The starting design is a 93-residue minibinder that rests two strands, a loop and a helix against a DUF4352 domain-containing protein from an unclassified Rhodococcus. All structures and binding effects described here are predicted by computation, and none has been measured in a laboratory.

Target sequence: MDQTPPPSPEIPEVAMGETVTITQEQYGPTQGVTGTGTVTVSDYGAITPAQAEAYVLSLHGNEYTAWVEIENLTGEFVYNSLYFELHTPEGDIVTASSLAPDPDLGSGNIRTGDRRRGTIMFEVPQGMTPDEMVLIDTDGSTAMAVWTLSQQ

Starting design: SVESVTLTLPSLEELKENPKAVIEMEDDDGDVLYIPVMKNSEKQLQIIMNQLKDLEPDEYIVEYDGEEKELTEDEAFDKIREILKAYEELLSQ

Predicted complex (target, then binder):
Amino acid sequence: MDQTPPPSPEIPEVAMGETVTITQEQYGPTQGVTGTGTVTVSDYGAITPAQAEAYVLSLHGNEYTAWVEIENLTGEFVYNSLYFELHTPEGDIVTASSLAPDPDLGSGNIRTGDRRRGTIMFEVPQGMTPDEMVLIDTDGSTAMAVWTLSQQ
Amino acid sequence: SVESVTLTLPSLEELKENPKAVIEMEDDDGDVLYIPVMKNSEKQLQIIMNQLKDLEPDEYIVEYDGEEKELTEDEAFDKIREILKAYEELLSQ
Repeated sequence: MDQTPPPSPEIPEVAMGETVTITQEQYGPTQGVTGTGTVTVSDYGAITPAQAEAYVLSLHGNEYTAWVEIENLTGEFVYNSLYFELHTPEGDIVTASSLAPDPDLGSGNIRTGDRRRGTIMFEVPQGMTPDEMVLIDTDGSTAMAVWTLSQQ
Repeated sequence: SVESVTLTLPSLEELKENPKAVIEMEDDDGDVLYIPVMKNSEKQLQIIMNQLKDLEPDEYIVEYDGEEKELTEDEAFDKIREILKAYEELLSQ
């Protein structure tokens, strides 16, 4: 009897400020085990004057920031600001910068029961209008969650 | 910050046999991060550099192809970049 399961549900798509649950495959000694954490992205917008003062490097005038909060519920949760991307309806992609105004999200591993929060930053080319922020899995390509941007 | 970080990168033969092979990043406290090899070598380099900047290690140790070498920061990044480009070439076949 063929019991091909139905396709997995689509990844979560939510508004800015809303929380998604992310399931992340573990690697190394715990390969094949999944971890679960929550991710909330909020406050997407052009860099503010206060954030600009907290930023230690020169600005180019096209910087946008968002606030990220991650809570790891089970397993290990690997995070890196570069796993966040902006997407346009035309198919353009802008990857988050490795640097952001303090307090920045940065990168690391969140143990069960711990949390991490911080700012991520994007340099958005003139004329480009992103409409989604996408969290990419550690494989560098698999979308895990989408936050729709309310910027019009 | 930490005193040292050891990066263990899979050989090309290991990656060929297991496309889910991982890069291991171990600090001197014994915490280990496992990062799967990705095809886009420049993005992977930036991800690794971001992790290393957050750890702020004094020493970089790179283990590859059975050799382990303590390198300066610039030497480590150059060596890692070279290895990641080789991974990208292999995975693009």

The binder's strands 2 and 3 lie against target loop residues Y27 to P29 and reach V78 and T138, while the following loop meets target D139 and G140. Binder helix 2 runs past target N80 to Y83 and on to S107, with a salt bridge to target E85. Each variant is made from, and compared with, the best design so far, called the parent. All changes are in the binder.

The first variant is M38E, at a loop methionine that lies against target D139 and G140. It is predicted to bind much more weakly, and the starting design remains the parent. The variant has no reliable placement on the target. Glutamate probably lacks methionine's fit here, and it also brings a negative charge close to D139.

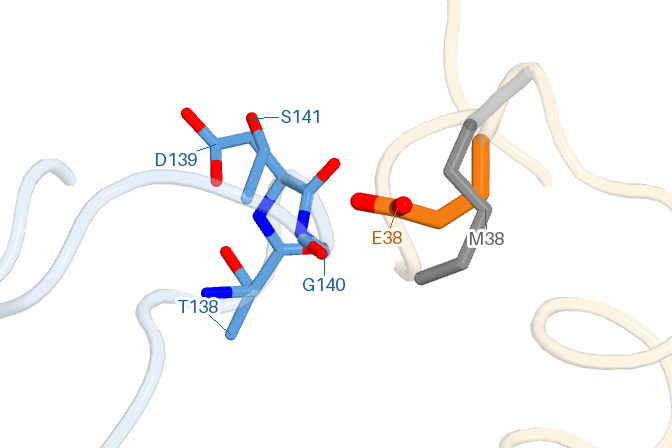
M38E, overlaid on the parent's pose near target D139 and G140, with the old side chain gray, the new one orange and target residues blue. The close-ups each come from a single predicted structure, whose polar contacts are dashed; the discussion ignores those that don't recur across predictions.

P36L replaces a strand 3 proline that touches target Y27 and T138. Predicted binding is much weaker, so proline stays. Leucine keeps Y27 but meets D139 in place of T138, suggesting that the compact ring fits this spot better.

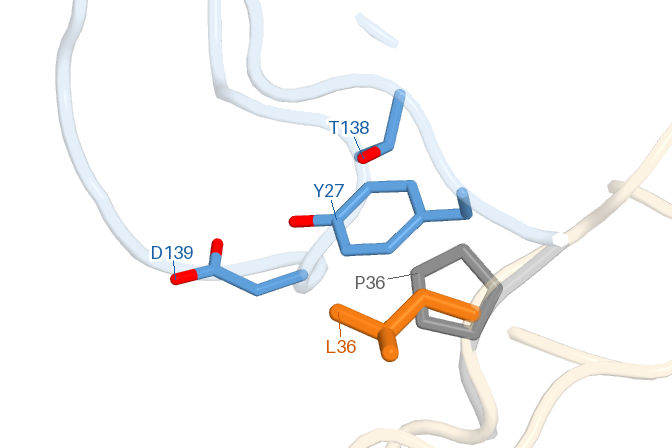
P36L beside target Y27, T138 and D139.

In helix 2, K43S replaces the lysine that forms the salt bridge with target E85. This variant is predicted to bind far more weakly and is dropped. Its position on the target is uncertain, but a short, neutral serine cannot replace the charge pair, which is the likely cost.

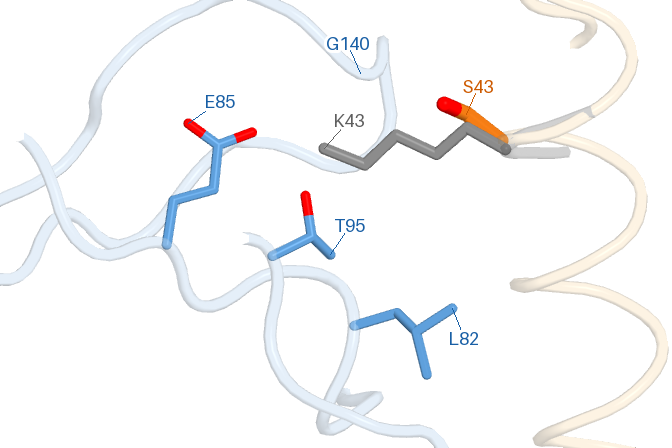
K43S, overlaid on the parent's pose near target E85 and G140.

Y34F removes the hydroxyl from a strand 3 tyrosine lying along target Y27, G28 and P29. Much weaker binding is predicted, and tyrosine is retained. Phenylalanine holds only the P29 contact. The hydroxyl may help position the ring, although it makes no evident hydrogen bond to the target in this parent.

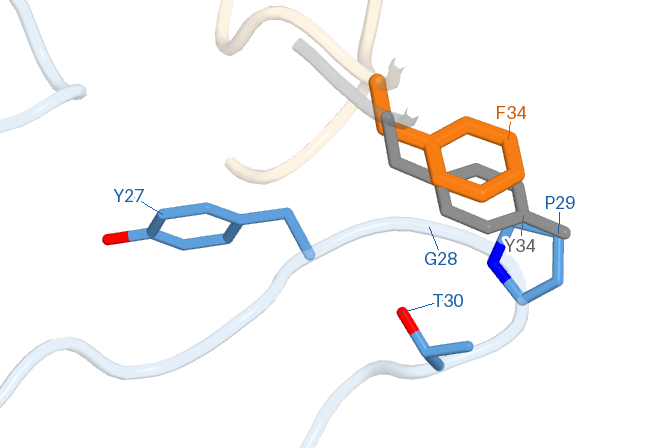
Y34F against target Y27 to T30.

The neighboring L33 touches target V78, and L33E makes this position acidic. The variant is predicted to bind more tightly and becomes the parent. E33 lies against target N109, where a polar side chain may be more at home. Binder N18 gains a hydrogen bond to target Q31, and target G28 gains a backbone hydrogen bond with binder K20 and contact with binder V22. Meanwhile, binder Y34 leaves G28, and binder D54 loses its hydrogen bonds to target S107. The benefit may therefore come from a wider resettling of the interface.

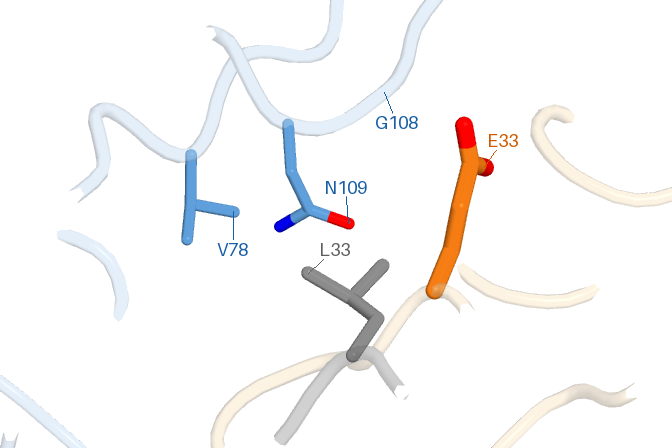
L33E near target V78, G108 and N109.

V22T/Y34N alters two strand residues together. V22 touches target Y27 and G28. Y34 now contacts target P29 and E76 and hydrogen-bonds to T30, E76 and, through the backbone, N109. The pair is predicted to bind much more weakly and is discarded. No dependable binding arrangement emerges. Both changes give up nonpolar surface beside the target loop, a plausible cause, but their effects cannot be separated.

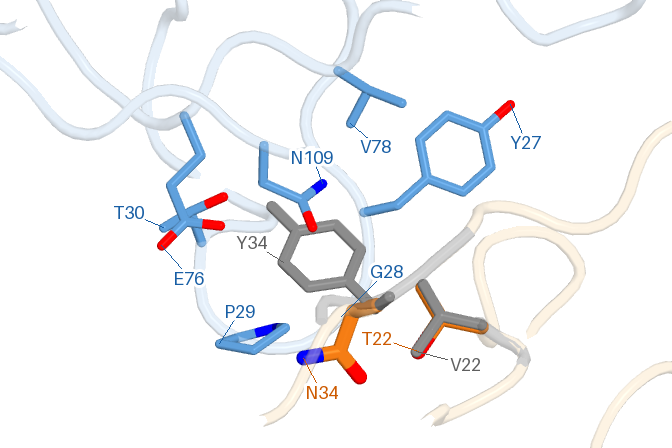
V22T/Y34N, overlaid on the parent's pose near target Y27 to T30, E76 and N109.

P36A shrinks the proline, which in this parent touches target Y27, V78 and T138. Predicted binding falls sharply, leaving the parent unchanged. The variant cannot be placed with confidence. With both a larger and a smaller residue disfavored, proline's shape or its restraint of the backbone appears to matter.

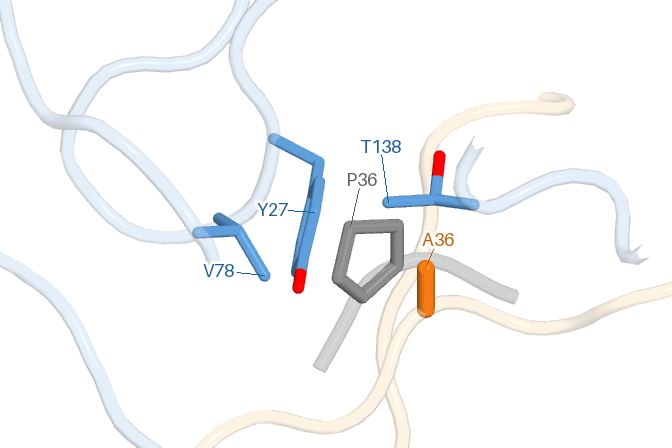
P36A among target Y27, V78 and T138.

Q46L puts leucine on helix 2, where glutamine now only grazes target L82. The variant is predicted to bind far more weakly and is set aside. Leucine grazes L82 as well, so the contacts do not explain the loss.

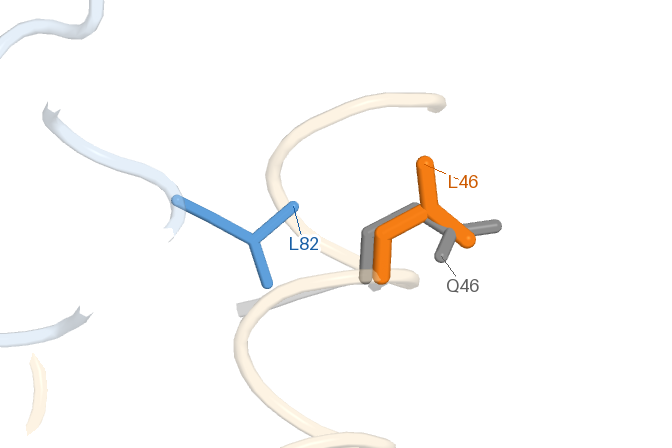
Q46L beside target L82.

Further along the helix, Q51H replaces a glutamine resting against target S107. Tighter binding is predicted, and the change is carried forward. Histidine touches both S107 and G108, perhaps because a side chain with less reach than glutamine settles more easily against this strand.

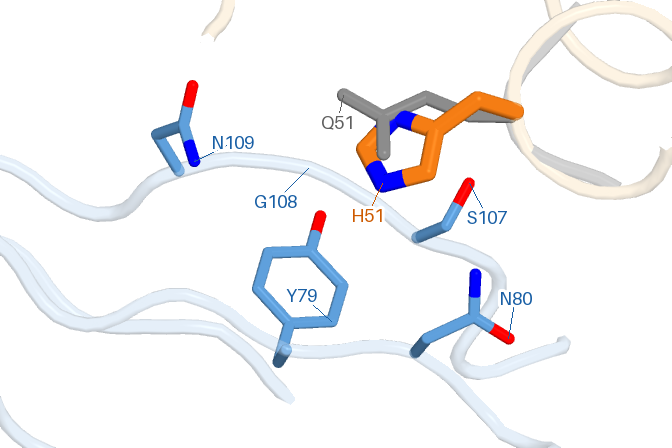
Q51H near target N80, S107 and G108.

H51A/D74E trims that histidine, with its contacts to target S107 and G108, and lengthens a helix 3 aspartate that has no lasting contact with the target. This variant is predicted to bind more tightly, and both changes enter the parent. A51 only brushes target N80 and S107, and E74 stays clear of the interface. Binder E33 now hydrogen-bonds to S107 and the G108 backbone, while binder Y34 no longer rests against target E76. Alanine may leave room for the glutamate, though neither change is tested alone.

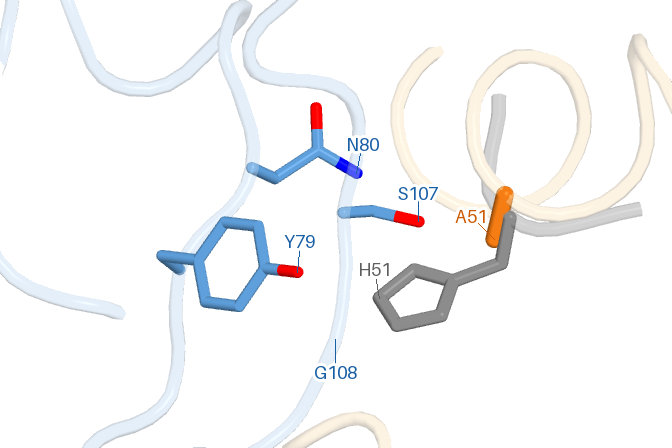
H51A near target N80, S107 and G108.

Q46M returns to the glutamine at the edge of target L82. The variant is predicted to bind about as tightly as the parent, which is kept. Methionine also makes only a glancing contact. It is unbranched like glutamine, which might explain why it is tolerated and leucine is not, although the two are tried in different parents.

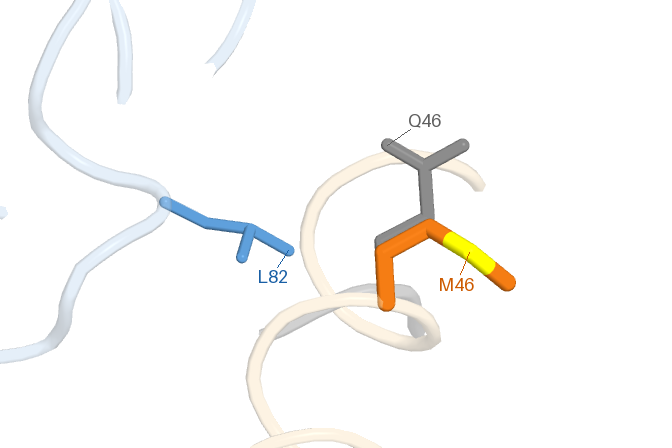
Q46M beside target L82.

E33D/N50G shortens two polar residues. E33 hydrogen-bonds to target S107 and G108, while N50, on helix 2, hydrogen-bonds to target N80 and S81 and touches L82 and S98. The pair is predicted to bind more weakly and is not adopted. D33 contacts only N109, and G50 just skims S98. Binder Y34 regains hydrogen bonds to target T30 and E76, apparently without making up for those lost. Either change could be responsible, and glycine may also loosen the helix.

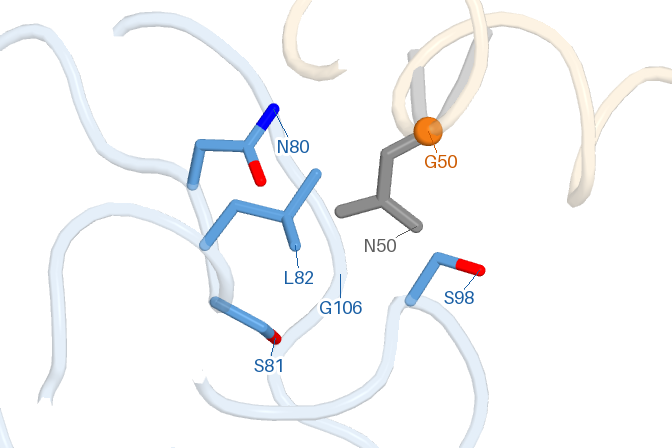
N50G near target N80, S81, L82 and S98.

V32L enlarges a strand 3 valine that has only marginal contact with target N109. Predicted binding is essentially unchanged, and valine stays. Leucine is equally peripheral, so its extra bulk seems to find no use.

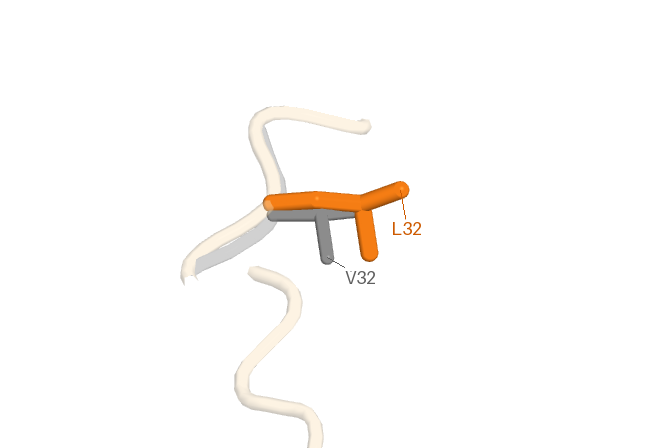
V32L, with no target residue close enough to be drawn.

E33L restores the original leucine in place of the glutamate bonded to target S107 and G108. It is predicted to bind much more weakly, so E33 is retained. Leucine only brushes G108 and N109. Backbone hydrogen bonds from binder K20 to target G28 and from binder Y34 to target N109 disappear, as does the bond from binder K43 to the target G140 backbone. This single change supports the inference that glutamate helps seat the wider interface.

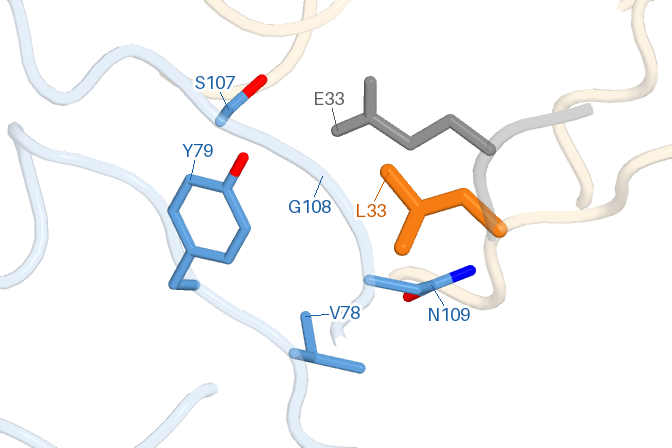
E33L near target V78, S107, G108 and N109.

I47R replaces a helix 2 isoleucine that nestles against target N80, L82 and Y83 and makes a backbone hydrogen bond to N80. Far weaker binding is predicted, and the change is rejected. No trustworthy arrangement of the complex results. A long, charged arginine probably suits this partly hydrophobic patch poorly.

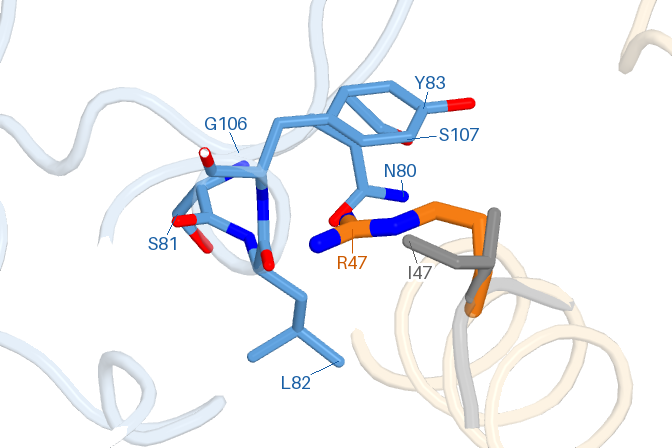
I47R, overlaid on the parent's pose near target N80 to Y83.

M38L substitutes another nonpolar residue for the methionine against target D139 and G140. The variant is predicted to bind much more weakly, and methionine remains. Leucine keeps D139 but loses G140. Taken with M38E, this suggests that the site needs methionine's reach and flexibility as well as its lack of charge.

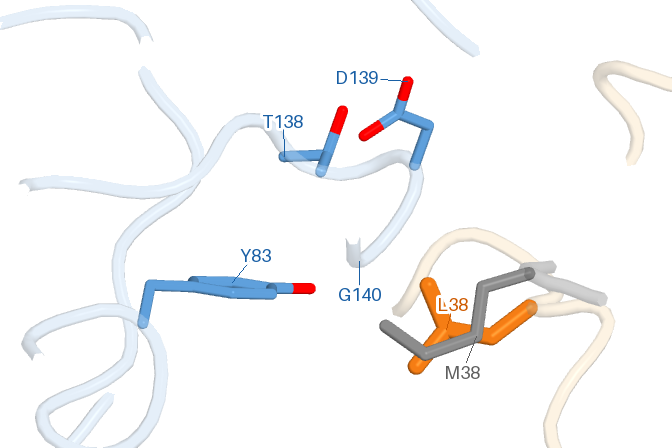
M38L near target T138, D139 and G140.

The best design overall carries L33E/Q51A/D74E. It is predicted to bind much more tightly than the starting design, with a confidently modelled interface.

Final design: SVESVTLTLPSLEELKENPKAVIEMEDDDGDVEYIPVMKNSEKQLQIIMNALKDLEPDEYIVEYDGEEKELTEEEAFDKIREILKAYEELLSQ

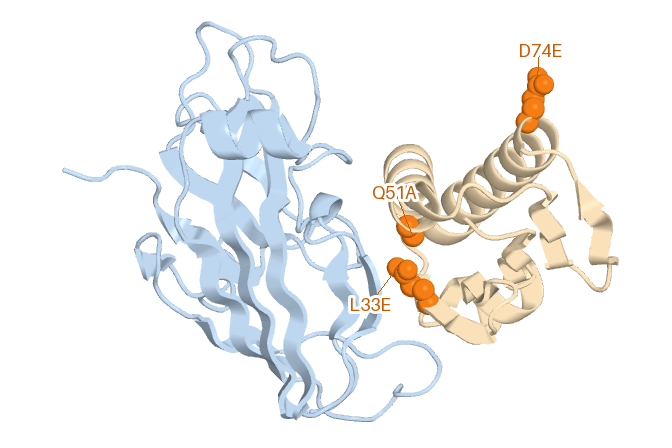
The final complex, with the target pale blue, the binder pale orange and side chains that differ from the start shown as orange spheres.

For this target, the predictions favor closely fitted side chains supported by specific polar contacts. On the strands and loop, the binder does best with tyrosine at 34 over target P29, proline at 36 among Y27, V78 and T138, and methionine at 38 against D139 and G140. Glutamate at 33, able to reach target S107 and G108, is the best-supported improvement. Binder N18, K20 and V22 add contacts with the target loop from E25 to Q31, though none is varied alone.

On helix 2, the predictions favor lysine at 43 for target E85 and hydrophobic isoleucine at 47 against L82 and Y83. Asparagine at 50, bonded to target N80 and S81, and a small residue at 51 also appear useful, but that evidence comes from paired changes. Binder K53 forms a salt bridge with target D104, while binder D54 remains near that like charge, and both are untested. Leucine at 32 and methionine at 46 are tolerated without predicted gain. The predictions argue against removing the charge at 43, adding one at 38 or 47, dropping the hydroxyl at 34, shrinking 36, or placing leucine at 33, 36, 38 or 46.